The target was a lysozyme inhibitor LprI-like N-terminal domain-containing protein from Brevundimonas, possibly a single domain of it. Its binding site was a mostly helical surface where nonpolar patches lay among charged side chains.

Target sequence: MIALFAATALSFAQADPEIQAQMTPVYLQCMAAAGRVPERRLACMTAETERQDHRLNVVYRRMRTAASPEDRIELRDMERAWIQMRDSYCAADRARAGAGSRAAVAFADCYLAETIERRVWLEHRGN

Starting minibinder, 66 residues: MMTYRERAQEMVSKLDPEDAELLRKVLEILKEIRAASGDDDDDDDDDDDIFLGSALHILAPIFLPA

Predicted structure:
Amino acid sequence: MIALFAATALSFAQADPEIQAQMTPVYLQCMAAAGRVPERRLACMTAETERQDHRLNVVYRRMRTAASPEDRIELRDMERAWIQMRDSYCAADRARAGAGSRAAVAFADCYLAETIERRVWLEHRGN
Amino acid sequence: MMTYRERAQEMVSKLDPEDAELLRKVLEILKEIRAASGDDDDDDDDDDDIFLGSALHILAPIFLPA
């Protein structure tokens, strides 16, 4: 049967309950109130990205503090590489969505999802 | 030396009218969201932080892609 096929074709991020569970109640309420108004959706996404970026930094600092000097360099270089990959990957989503607010929302959605996924990934490695 | 407000105004000045208006609206709604949530001061800023922490750093690649 092909249930996995349909879920795989849509999105791993959407199908991952752990990633979905990371979105804050404030974000969910913000998006519900925003409906399909692009500027409100972008503002919700930006505010949530600020929150998730802060949480990612907390995890990163904890891992850095626990790491040896050599491992600190490796961790820093790995995360810097990931930042460049995220920016490039989401720029592709933006380009695929076209222009204007649709492209902006596509980028913001990608950027938020990637930021959450990275924090979860780091937490699993550090624990 | 540029303040947050000055940086936002500079971003807006680089955009065509539709994107400038979109950005202005987003910035106003962000102020509403922060006021409603009782947004705190920055806790601490570690010099070794490598991730973005401000709305303008998040919005820049959205509106001004390289």
């Amino acid at each position: 049967m092909i249930a996995l096929f349909a879920a795989t074709a849509l999105s791993f991020a959407q199908a991952d309950p752990e990633i979905q569970a990371q979105m804050t109640p404030v974000y969910l309420q913000c998006m519900a109130a925003a409906g399909r108004v692009p500027e409100r959706r972008l503002a919700c996404m930006t505010a949530e990205t600020e929150r998730q970026d802060h949480r990612l930094n907390v995890v990163y600092r904890r891992m850095r503090t626990a790491a040896s000097p050599e491992d600190r360099i490796e961790l820093r270089d790995m995360e810097r590489a990931w930042i460049q990959m995220r920016d490039s990957y989401c720029a592709a989503d933006r380009a695929r969505a076209g222009a204007g607010s649709r492209a902006a929302v596509a980028f913001a959605d990608c950027y938020l999802a990637e930021t959450i996924e990275r924090r979860v990934w780091l937490e699993h490695r550090g624990n | 030396m540029m303040t947050y407000r000055e940086r936002a105004q500079e971003m807006v000045s680089k955009l065509d009218p539709e994107d400038a208006e979109l950005l202005r609206k987003v910035l106003e709604i962000l102020k509403e969201i922060r006021a409603a949530s009782g947004d705190d001061d920055d806790d601490d800023d570690d010099d070794d932080d490598i991730f973005l922490g401000s709305a303008l750093h998040i919005l820049a690649p959205i509106f001004l892609p390289a």

The binder met the site mainly through its second and third helices. Each step was compared with the parent sequence, meaning the best design up to that point. All structures and effects on binding were computed, not measured.

## Step 1: D49S, I58R

In binder helix 3, D49 formed a salt bridge with target R61, and I58 lay against target T46, T49, E50 and Y111. Engineered into the parent sequence, D49S and I58R greatly loosened predicted binding.

S49 hydrogen-bonded to target N57. R58 paired with target E50 but left T46 and Y111, and two nearby backbone hydrogen bonds to the target disappeared. The new charge pair probably could not replace snug nonpolar packing.

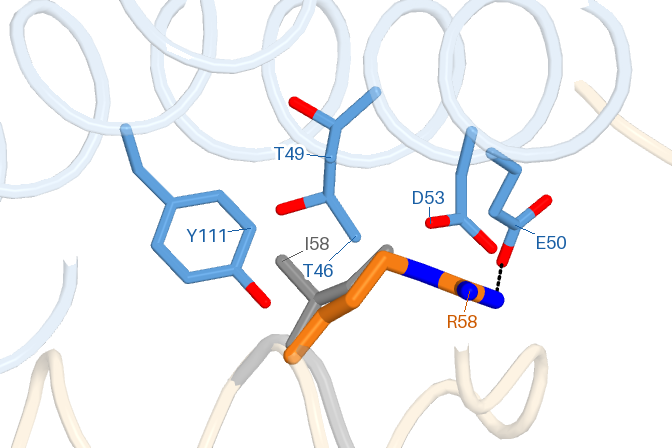
Binder mutation I58R, with the old side chain gray, the new one orange, and target T46, T49, E50, D53 and Y111 blue. Here and below, any dashes link polar atoms that lie close in one sampled model; the description keeps to bonds found in a majority of the models.

## Step 2: K25L, D49V

K25, in binder helix 2, rested on target E39, while D49 touched target N57 and R61. Together, K25L and D49V weakened predicted affinity.

L25 and V49 still reached target E39 and N57, respectively, but the salt bridge was gone. Removing charges that complemented the target may have contributed.

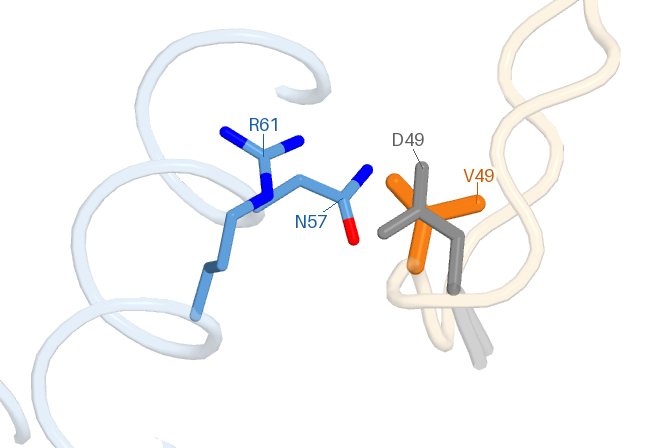
Binder mutation D49V with target N57 and R61.

## Step 3: E32D, L52I

Binder E32 only grazed target R40, as L52 did target D53 and Y111. Relative to the parent sequence, E32D with L52I neither raised nor lowered modelled affinity appreciably.

D32 had no stable partner, and I52 just brushed target D53. Such marginal contacts probably left little to lose. Neither mutation was kept.

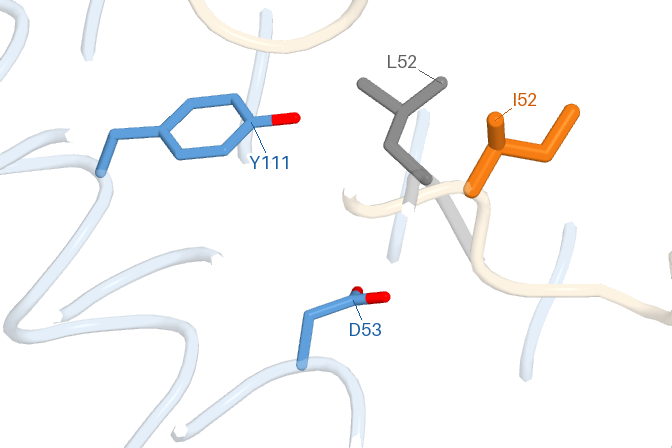
Binder mutation L52I with target D53 and Y111.

## Step 4: V26A, L30I

On binder helix 2, V26 covered target E39, L42 and A43, and L30 covered target A43, T46 and A47. For the V26A/L30I variant, predicted binding deteriorated sharply.

A26 retained only target L42, and I30 lost target A47. A smaller side chain and an earlier branch point likely fitted this largely nonpolar strip less closely.

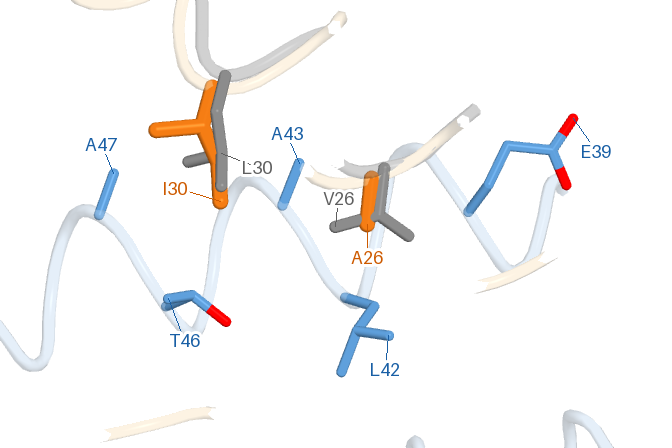
Binder mutations V26A and L30I with target E39, L42, A43, T46 and A47.

## Step 5: K25Y, V26Q

Binder K25 and V26 both touched target E39, with V26 extending to target L42 and A43. In the modelled complex, K25Y with V26Q was a strongly affinity-reducing change.

The binder could not be placed reliably, so no contacts explained the loss. Burying a polar glutamine was one possible cost.

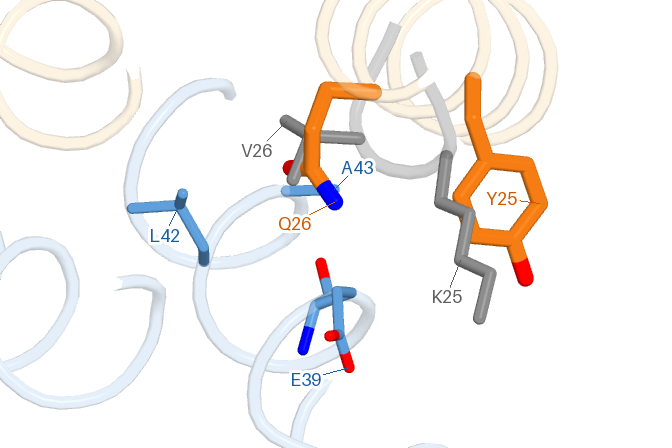
Binder mutations K25Y and V26Q with target E39, L42 and A43.

## Step 6: F51Y, L59I

In binder helix 3, F51 nestled among target L56, N57, Y60, E79, W82 and I83, and L59 touched target T46. Introduced into the parent sequence, F51Y and L59I loosened computed binding.

I59 kept its contact, but Y51 merely skimmed target D53 and N57. The added hydroxyl may have been hard to accommodate in the mostly hydrophobic patch.

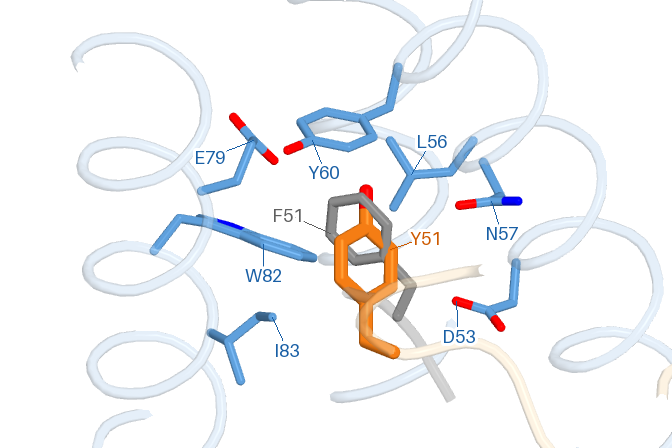
Binder mutation F51Y with target D53, L56, N57, Y60, E79, W82 and I83.

## Step 7: D44N, A55G

Binder loop residue D44 lay at the edge of target R61, and the backbone of A55 hydrogen-bonded to target E50. The D44N/A55G pair weakened predicted affinity.

N44 hydrogen-bonded to target R61, which lost its salt bridge with binder D49. G55 kept the backbone bond, but glycine's flexibility and lack of a side chain may have suited helix 3 poorly.

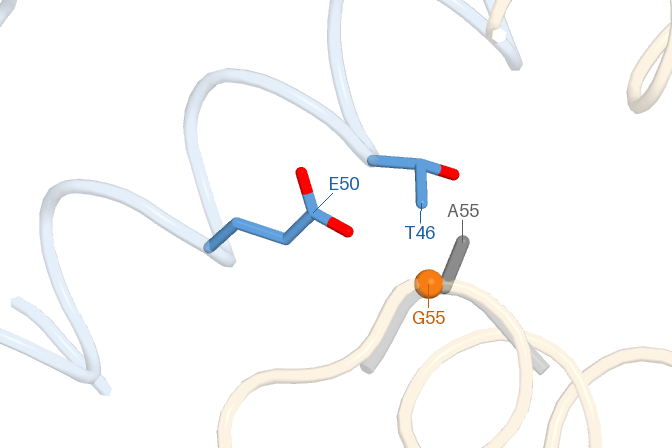
Binder mutation A55G with target T46 and E50.

## Step 8: F51D, L59H

Binder F51 occupied the patch around target Y60 and W82, and L59 leaned on target T46. With F51D and L59H, expected affinity fell far below that of the parent sequence.

No dependable arrangement of the complex emerged. Putting charged or polar groups at two hydrophobic contacts plausibly made it too costly to shed water.

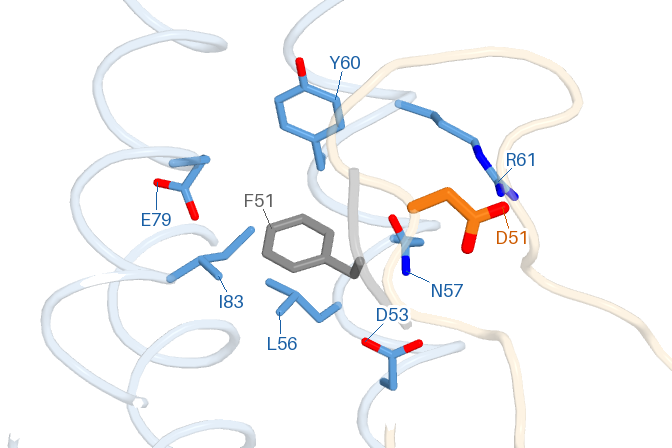
Binder mutation F51D with nearby target residues, including L56, Y60, E79 and I83.

## Step 9: S54N, A55V

In binder helix 3, S54 scarcely reached target E50, which A55 held through its backbone. For the S54N/A55V variant, predicted binding improved.

N54 hydrogen-bonded to target E50, and V55 packed against target T46 and E50. These gains apparently outweighed the loss of the backbone bond and of the salt bridges from binder R34 and D49. Both mutations entered the parent sequence, their separate shares unresolved.

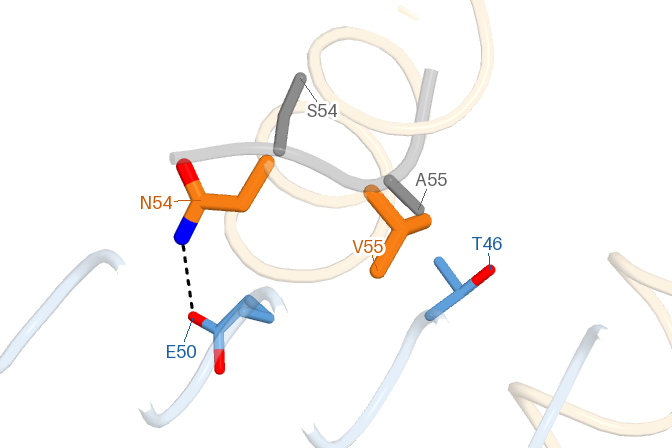
Binder mutations S54N and A55V with target T46 and E50.

## Step 10: I33M, N54K

I33, in binder helix 2, touched target A43, and N54 hydrogen-bonded to target E50. In the computed complex, I33M with N54K was a roughly affinity-neutral change.

M33 additionally reached target C30, while K54 lay against target E50 without the hydrogen bond. A gain and a loss may have cancelled, and the parent sequence stayed.

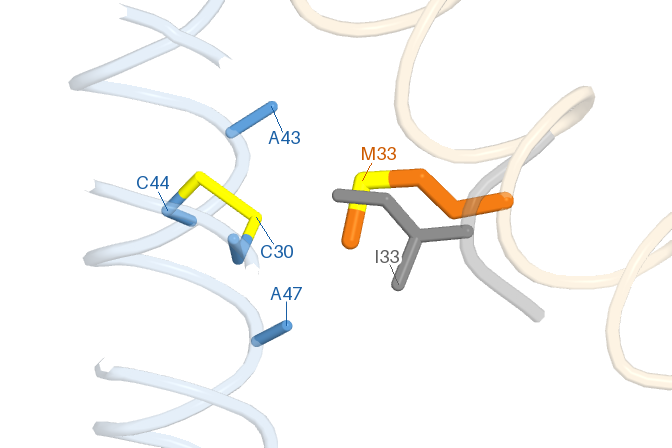
Binder mutation I33M with target C30, A43, C44 and A47.

## Step 11: P61A, I62V

Late in binder helix 3, P61 sat on target F107 and Y111. I62 touched target A104, F107 and A108, with a backbone hydrogen bond to target R94. Built into the parent sequence, P61A and I62V essentially preserved predicted binding.

All these contacts persisted, suggesting that the smaller side chains sufficed. The pair was not adopted.

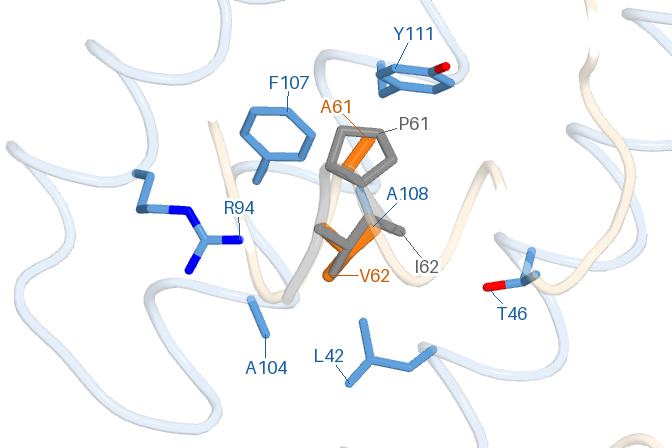
Binder mutations P61A and I62V with target residues including R94, A104, F107, A108 and Y111.

## Step 12: P61K, I62V

Binder P61 again started on target F107 and Y111, and I62 on target A104, F107 and A108. Combining P61K with I62V improved modelled affinity.

K61 kept both aromatic contacts and formed a salt bridge with target D87, despite the nearby positive charge of target R86. V62 lost target A108. Because step 11 also contained I62V, the gain pointed to lysine, whose hydrocarbon stem could pack while its tip paired with the acid. Both mutations were carried forward.

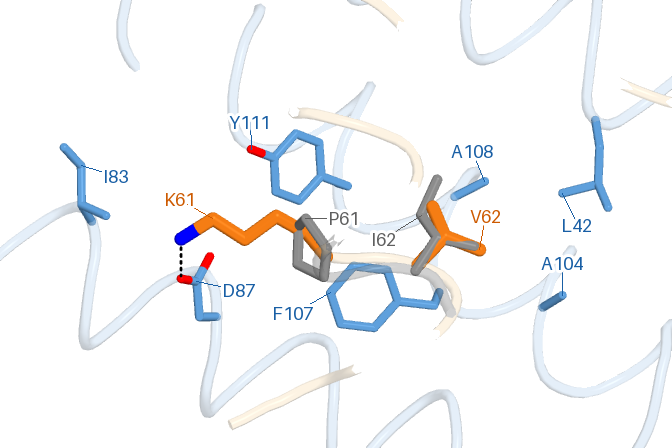
Binder mutations P61K and I62V with target residues including D87, A104, F107 and Y111.

## Step 13: L30F, K61A

Binder L30 lay across target A43, T46 and A47, and K61 paired with target D87. Relative to the parent sequence, L30F with K61A lowered predicted affinity.

F30 kept the same neighbours. A61 retained the aromatic contacts and gained a backbone hydrogen bond to target R94, but lost the salt bridge. That loss probably contributed, as did binder N54 leaving target E50.

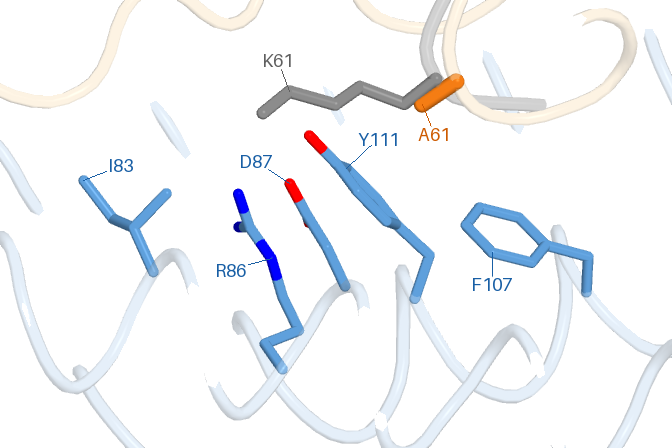
Binder mutation K61A with target I83, R86, D87, F107 and Y111.

## Step 14: V55T, K61L

Binder V55 touched target T46 and E50, while K61 spanned target D87, F107 and Y111. For the V55T/K61L variant, computed binding deteriorated.

T55 hydrogen-bonded to target E50, which binder F51 and N54 no longer contacted. L61 kept only the aromatic pair, suggesting that hydrophobic bulk could not replace lysine's charge, although V55T may have shared the cost.

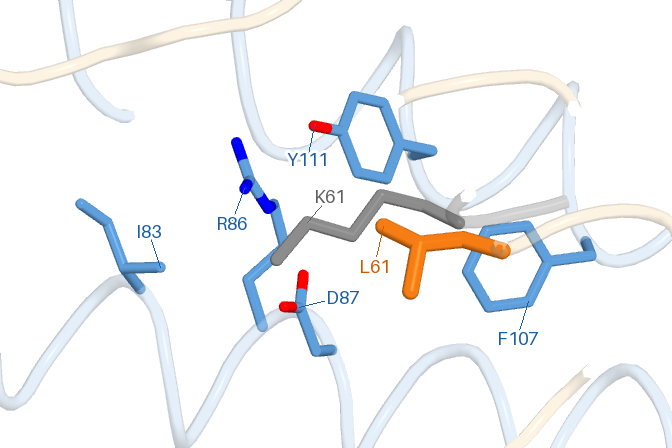
Binder mutation K61L with target I83, R86, D87, F107 and Y111.

## Step 15: V55A, K61P

V55A and K61P restored two starting residues, replacing the binder valine on target T46 and E50 and the lysine on target D87. In the predicted complex, this was a strongly affinity-reducing change.

The binder shifted. A55 offered only a backbone bond to target E50, P61 touched only target F107, and binder N54 lost its hydrogen bond. Asparagine seemingly could not hold that arrangement unaided.

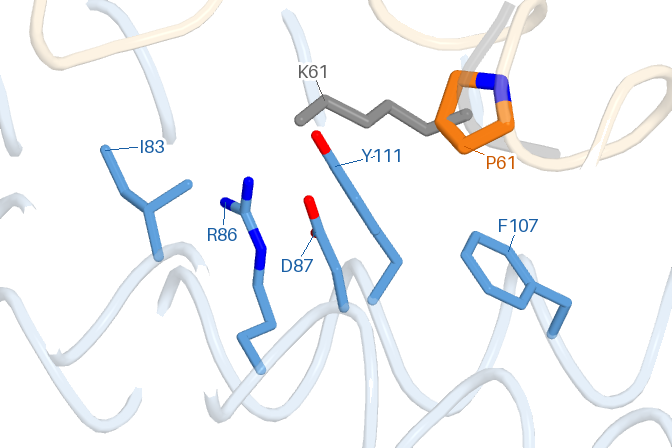
Binder mutation K61P with target I83, R86, D87, F107 and Y111.

## Step 16: L22D, L59M

In binder helix 2, L22 fitted against target E39, L42 and S101, while L59 in helix 3 met target T46. Engineered into the parent sequence, L22D and L59M greatly loosened predicted binding.

The binder moved, although M59 added a contact with target L42. D22 lost leucine's packing and sat near the similarly charged target E39, a likely source of repulsion.

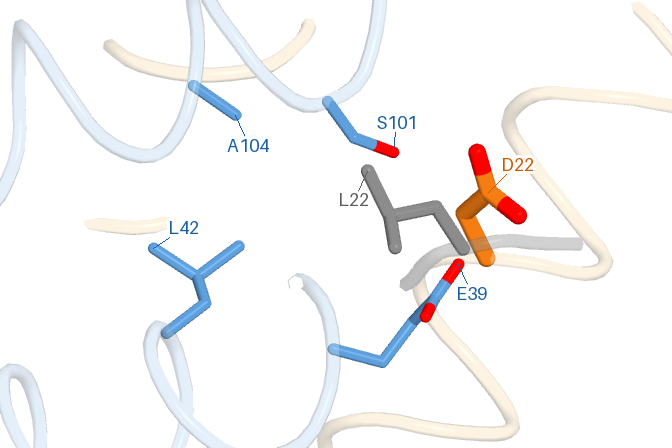
Binder mutation L22D with target E39, L42, S101 and A104.

## What the predictions favored

The best design came from step 12 and carried S54N, A55V, P61K and I62V. Its predicted binding was far better than at the start, with a confidently modelled interface.

Final sequence: MMTYRERAQEMVSKLDPEDAELLRKVLEILKEIRAASGDDDDDDDDDDDIFLGNVLHILAKVFLPA

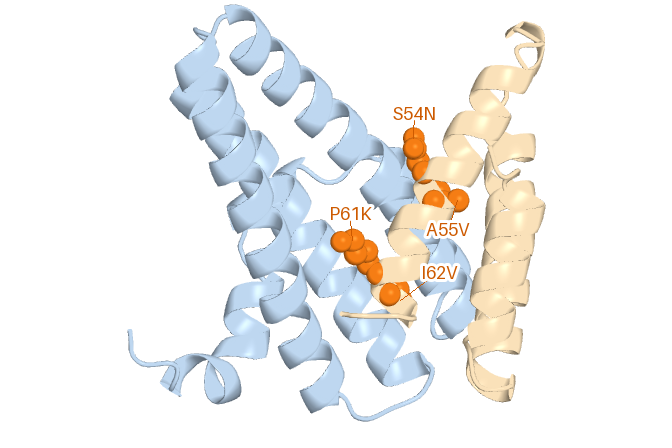
The final complex, with the target pale blue, the binder pale orange, and side chains that differ from the start as orange spheres.

On binder helix 2, the predictions favored a hydrophobic face of L22, V26, I29, L30 and I33 along target E39 to A47. On helix 3, they favored aliphatic V55, I58 and L59 around target T46, together with a hydrogen-bonding N54 beside target E50. Position 61 did best with lysine, which crossed target F107 and Y111 to reach D87, while position 62 accepted valine or isoleucine. Phenylalanine remained the choice at 51, though it finally packed only against target E50.

The predictions disfavored variants with smaller residues at binder positions 26 or 55, polar or charged replacements at 22, 26, 51 or 58, or loss of the lysine at 61. Since mutations came in pairs, most of these assignments were inferences. Overall, this target appeared to reward close nonpolar packing, with an added charge helping where that packing was preserved.